The target was a deazaflavin-dependent oxidoreductase of the nitroreductase family, from Micrococcales. The site was a surface of loops, strands and short helices, faced by a 65-residue minibinder made of two helices and a connecting loop. All structures and effects on binding described here were computed rather than measured, and may be mistaken.

Target sequence: MTETDDEVVAAFRAGRTPPGMHADRLLLLTTTGRRSGDRHTSPLMRLPLPDADHVVASANASPRHPQWFRNLQVDPLVHVEVLGEEYDAVAQVLTHDEHDSAWDWILQFAPFFAEHQAGVDRTIPVVRLDRARPGEPAQGAR

Starting binder, which was the first working design: MTLEEVEELYRFMLVQAEREYKQRRGPDGPGPDDPDEPPPTEADLEAELARIRARVERDVRRALQ

Here is the predicted structure of the unmutated complex.
């Protein structure tokens, strides 16, 4: 509950650009906690590939996957907030050729991810956020 | 990366580190019986923040070249 009071999340939801960020590069991803069922909102870098928004499970080049990624592996129905809109999505963890194609695009947009990948033994996952049906309620976070 | 881009990246990294720490200590984090992923300690968070600071320092030097 207290994580939703984070200044970045609160500013973004109030229609303000958090200081030091580009609003069109910010995405709020809400996942369902894999044990509790509680909602967890994470501010992430938005990767706006032509087909859908993507997010990268780098966790700051951590050797472990981030908790939001582990949550969506159990329940792929997530809620997305970006500048000017919000939508429910089905999270798709990319594999093989889809991963590599998206990764190539992502490195042109955000080259620092190459150093993140070089620093960890795990393959850093890329998650495509496939929009659910238009008009679905934002309440999918539960 | 420009200096502005470095600052933006590291703001994202700091927020994520704090949220990940809180989630990993909560009911959806590693369980007490998880031998492969023990719950994090405050020392683990401090180590993560130190790693982030080191990356910031490097990226700032590169942006100023």
């Amino acid at each position: 509950m207290t994580e939703t009071d984070d200044e970045v999340v609160a500013a973004f939801r109030a229609g303000r650009t958090p200081p030091g960020m580009h609003a069109d590069r910010l995405l709020l991803l809400t996942t369902t906690g894999r044990r509790s069922g509680d909602r967890h909102t994470s501010p992430l870098m938005r990767l706006p590939l032509p087909d859908a928004d993507h997010v990268v499970a780098s966790a700051n080049a951590s050797p472990r996957h981030p908790q939001w990624f582990r949550n969506l592996q159990v329940d792929p129905l997530v809620h997305v907030e970006v500048l000017g809109e919000e939508y429910d999505a089905v999270a798709q963890v990319l594999t093989h050729d889809e991963h590599d194609s998206a990764w190539d695009w992502i490195l042109q947009f955000a080259p620092f991810f190459a150093e993140h990948q070089a620093g960890v033994d795990r393959t850093i996952p890329v998650v495509r956020l496939d929009r659910a049906r238009p008009g679905e309620p934002a309440q999918g976070a539960r | 990366m420009t200096l502005e881009e470095v600052e933006e990246l590291y703001r994202f990294m700091l927020v994520q580190a704090e949220r990940e720490y809180k989630q990993r200590r909560g009911p959806d984090g590693p369980g007490p019986d998880d031998p492969d992923e023990p719950p994090p300690t405050e020392a683990d968070l401090e180590a993560e923040l130190a790693r982030i600071r080191a990356r910031v320092e490097r990226d700032v030097r590169r942006a100023l070249q």

With E4D+R58F, the binder was predicted to grip the target worse. Binder E4 had rested against target H22, and binder R58 had formed a salt bridge with target E115. Neither replacement kept a steady contact, and binder E8 also lost its bridge to target R25. Both swaps were dropped.

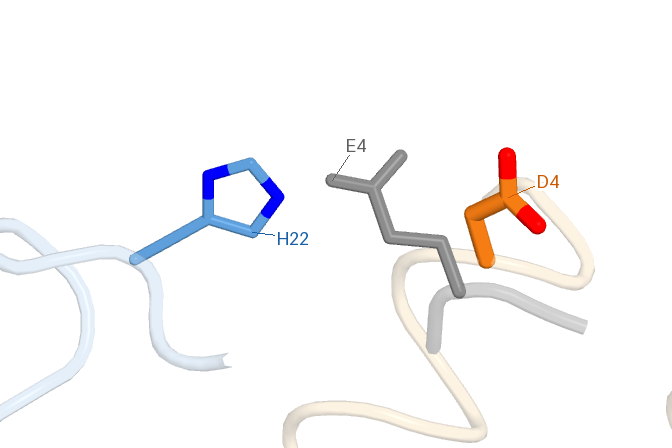
E4D near target H22, with the old side chain gray, the new one orange and target residues blue. These views use one predicted model apiece and draw its polar contacts as dashes; the text goes by what most predictions agree on, which may be fewer bonds.

Once D28E+E37L was made, the modelled grip was about as tight as that of the working design. The longer acid at binder position 28 still hydrogen-bonded to the backbone of target R34, R35 and S36, and to S36 and H40. Leucine at binder position 37 stayed against target R64 but gave up the salt bridge to R70. The pair was not adopted.

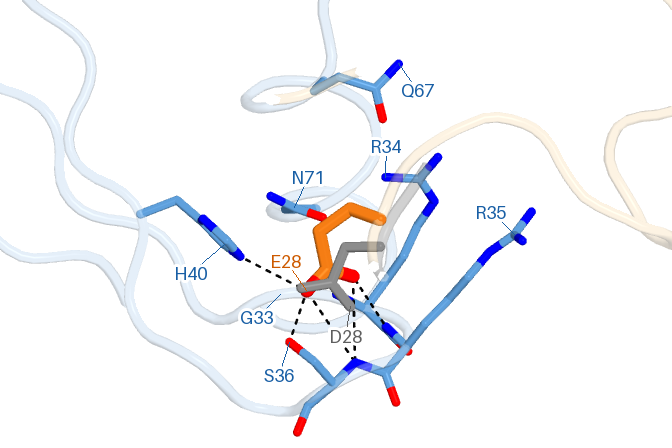
D28E beside target G33, R34, R35, S36 and H40.

With R19S+D33E, the predicted affinity rose. In the binder's first helix, R19 had reached target T41 and P43, whereas the small serine lay against target D5, which binder E18 and K22 now also touched. In the binder loop, D33 had lacked a steady partner, but the longer E33 formed a salt bridge with target R35. Either swap could have been responsible, and both entered the working design.

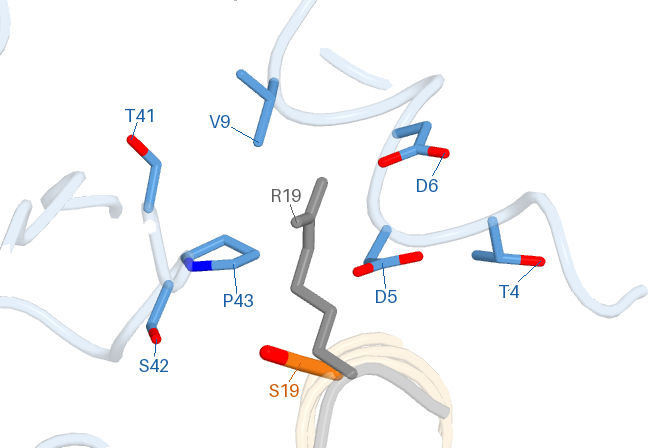
R19S among target T4, D5, T41 and P43.

The predicted effect of Q23F+P30S was weaker binding. Phenylalanine at binder position 23 lay against target H40, Q67 and N71 but could not replace the glutamine's hydrogen bond to S42. Binder P30 had only grazed the target, yet neighbouring P27 and D28 lost contacts, perhaps because serine made the loop more flexible. Neither swap was kept.

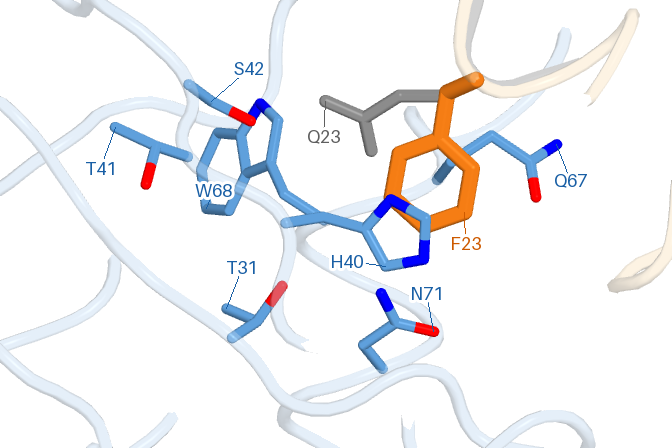
Q23F near target H40, S42, Q67 and N71.

With E4Q+D28Q, the binder was expected to hold the target less well. Binder position 4 only brushed target H22, before and after. The glutamine at binder position 28, however, lost all the hydrogen bonds to target R34–S36 and H40. Since glutamate had preserved most of them, this pocket probably favored a carboxylate, a good acceptor for backbone NH groups. The pair was discarded.

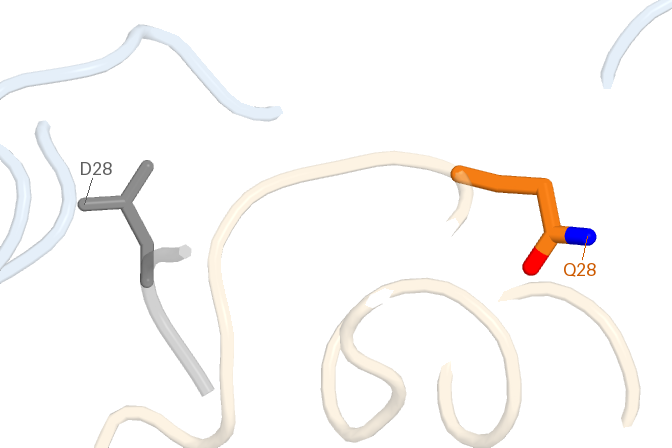
D28Q, with the old binder laid onto the new pose and no target residue close enough to draw.

Once F12Y+R24H was made, the computed grip was looser than that of the working design. Tyrosine at binder position 12 gained a hydrogen bond to the backbone of target M45 but lost contact with L26. Histidine at binder position 24 removed a like-charge approach to target R64 and hydrogen-bonded to Q67. Despite these apparent gains the pair was set aside; possibly the hydroxyl suited the hydrophobic patch poorly.

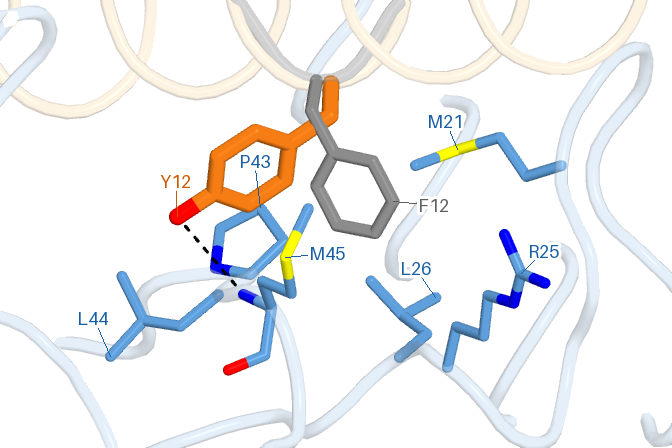
F12Y among target M21, L26, L44 and M45.

With E8L+R58Y, the predicted affinity fell. Leucine at binder position 8 still lay against target M21 and H22, but lacked the glutamate's hydrogen bonds to H22 and its salt bridge to R25. Binder position 58 had no steady contact before or after in this comparison, so the lost polar bonds were the more evident explanation. The working design was unchanged.

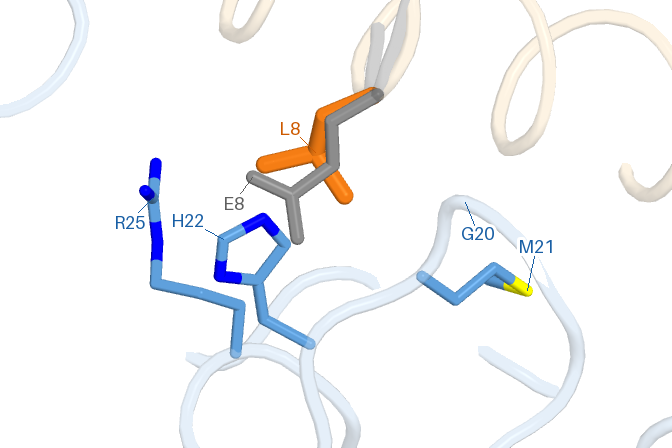
E8L beside target M21, H22 and R25.

The expected result of E8Q+E20Y was binding of about the same strength. Unlike leucine, glutamine at binder position 8 kept a hydrogen bond to target H22, suggesting that this bond mattered more than the charge. Tyrosine at binder position 20 gave up a hydrogen bond to the backbone of target Q67 and spread over A59, S62, R64 and P66, which may have compensated. Neither swap was carried forward.

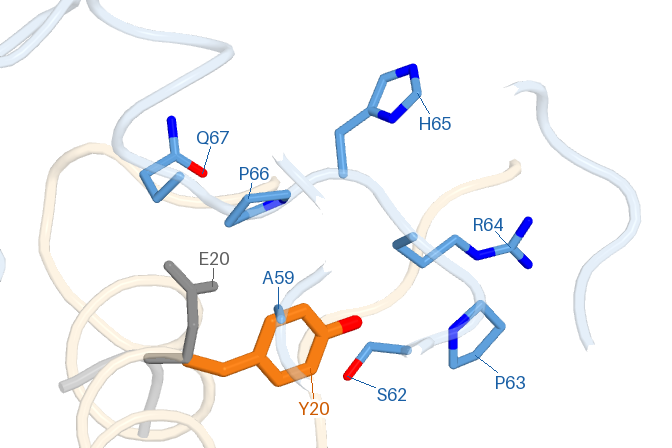
E20Y against target A59, S62, R64 and P66.

With K22E+Q23N, the modelled binder gripped the target about as well as before. Reversing the charge at binder position 22 removed salt bridges to target E3, D5 and D6, and the shorter N23 no longer hydrogen-bonded to target S42. The contacts did not explain why these losses cost so little. The working design stood.

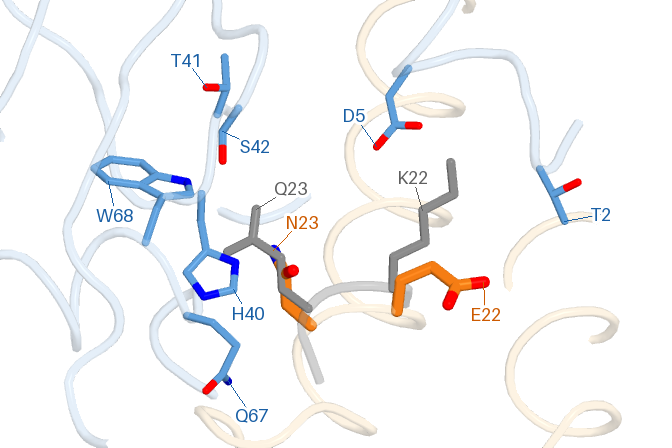
K22E+Q23N near target T2, D5, S42 and Q67.

Once Q16E+E18D was made, the predicted hold on the target again matched that of the working design. Binder position 16 exchanged a hydrogen bond to the backbone of target P43 for one to A59. The shorter acid at binder position 18 lost its hydrogen bonds to target T4 but kept one to the backbone of D5. The pair was not retained.

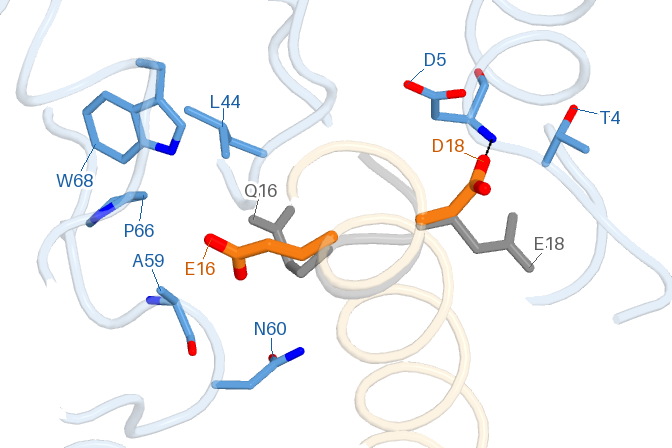
Q16E+E18D near target T4, D5 and A59.

With L45F+D59Y, the computed affinity rose. Both positions lay in the binder's second helix. Binder L45 had scarcely reached target T2, and F45 had no steady partner. Binder D59 had also lacked one, but the tyrosine lay against target F112 and hydrogen-bonded to E115. Replacing an acid with an aromatic ring near these residues plausibly helped, although that swap was not tested alone. Both joined the working design.

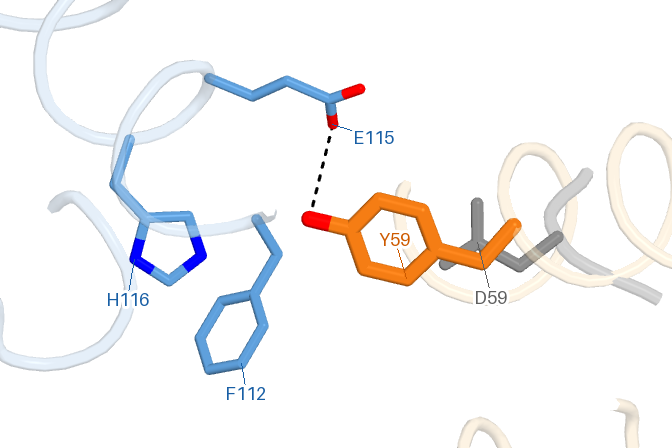
D59Y beside target F112, E115 and H116.

The modelled effect of R11Q+E20Q was a weakening of binding. Glutamine at binder position 11 touched target G20 and M21 but lost the arginine's hydrogen bond to the backbone of P19. Binder Q20 kept the bond to the backbone of target Q67, with less packing against that residue. Binder F12 also lost contact with target R25. The cost could not be assigned to either swap, and both were dropped.

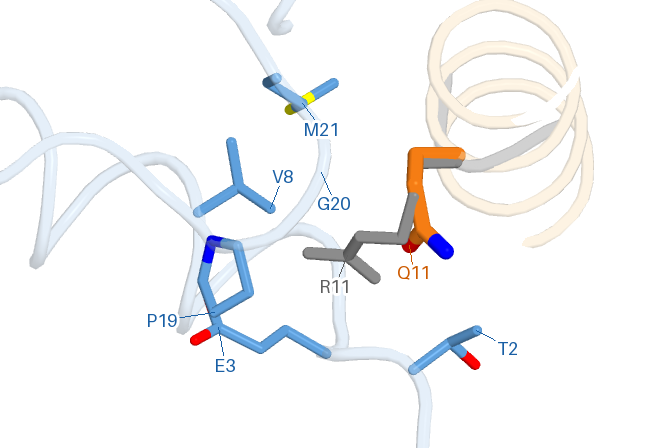
R11Q near target P19, G20 and M21.

With V15A+R55M, the binder was predicted to grip the target better. Binder V15 had touched target D5, V8 and P43, whereas alanine sat against T4 and D5. The smaller side chain may have let the target's N-terminal segment settle closer, since binder L14 now met target T4 and binder R11 formed a salt bridge with target E7. Methionine at binder position 55 lay against target H116, as arginine had. Both swaps were carried into the working design.

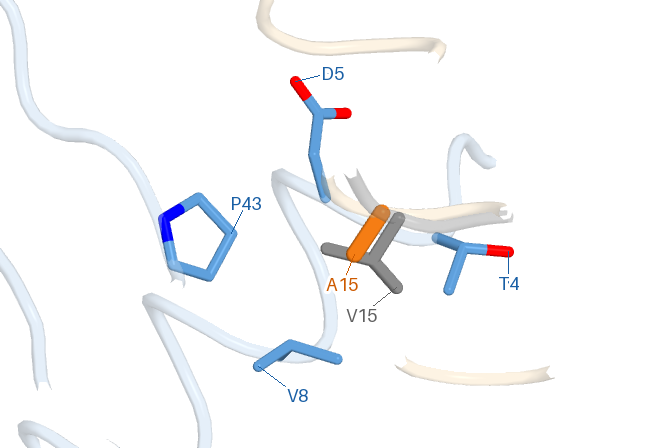
V15A among target T4, D5, V8 and P43.

Once Q16E+E18L was made, the expected grip was about as tight as that of the working design. Binder E16 stayed against target L44 and added a hydrogen bond to W68. Leucine at binder position 18 lost the hydrogen bonds to the backbone of target T4 and D5, but also removed a negative charge close to D5. These effects may have cancelled, and the pair was left out.

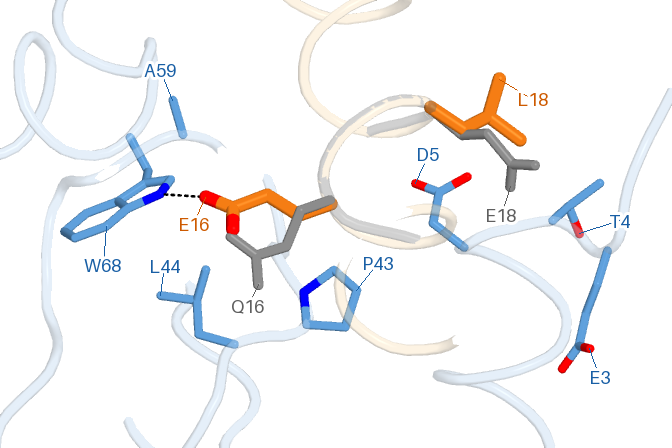
Q16E+E18L near target T4, D5, L44 and W68.

With R11H+E37L, the predicted affinity stayed where it was. Histidine at binder position 11 lay against target G20 and M21 without the arginine's bonds to E7 and P19. Binder L37 lost the salt bridges to target R64 and R70, but binder D34 took up the one to R70, perhaps cushioning the loss. Neither swap was adopted.

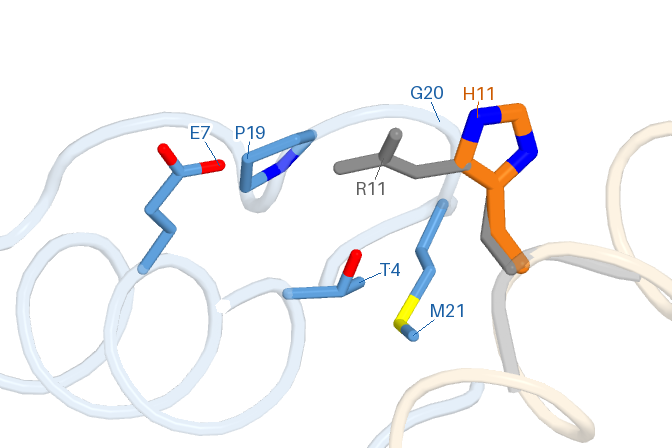
R11H near target E7, P19, G20 and M21.

The predicted effect of E20K+E37T was much weaker binding, and the modelled pose shifted. Lysine at binder position 20 left target P66 and Q67 for the backbone of A59. Binder T37 hydrogen-bonded to target R64 but formed no salt bridge with R64 or R70. Because leucine had been tolerated at position 37, the likelier cause was a positive charge near these arginines, perhaps worsened by removing both acids together. The pair was rejected.

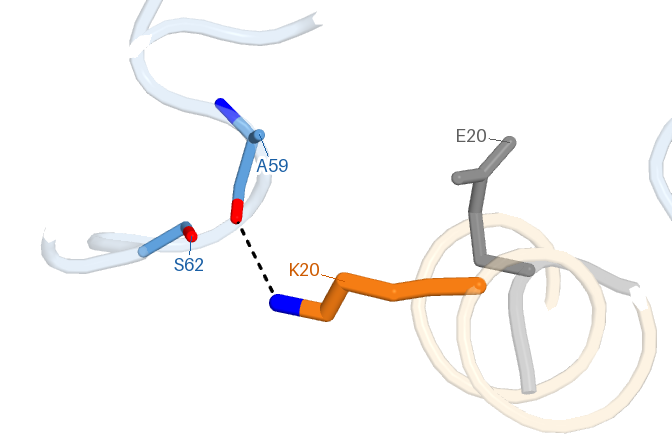
E20K near target A59 and S62, with the old binder laid onto the new pose.

The best design overall carried R19S+D33E+L45F+D59Y+V15A+R55M. It was predicted to bind far better than the starting binder, with a confidently modelled interface.

Final binder: MTLEEVEELYRFMLAQAESEYKQRRGPDGPGPEDPDEPPPTEADFEAELARIRAMVERYVRRALQ

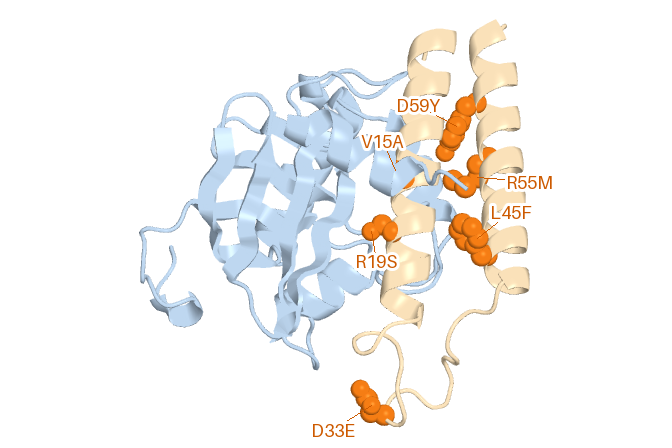
The whole final complex, with the target pale blue, the binder pale orange and side chains that differ from the start shown as orange spheres.

Because swaps came in pairs, the preferences at single positions remained inferences. In the binder's first helix, the predictions favored phenylalanine at 12 for the hydrophobic patch of target M21, L26, L44 and M45, a hydrogen-bonding side chain at 8 for target H22, and small residues at 15 and 19 against the target's N-terminal segment. In the binder loop, they favored a carboxylate at 28 for target R34–S36 and H40, and glutamate at 33 for target R35. In the second helix, they favored tyrosine at 59 and methionine at 55 near target H116, with arginines at 58 and 62 retained opposite target E115. Binder positions 16, 18, 22 and 37 appeared more tolerant. The predictions argued against leucine at 8, tyrosine at 12, phenylalanine at 23, glutamine at 28 and aromatic rings at 58, and most strongly against lysine at 20 combined with loss of the acid at 37, next to target R64 and R70.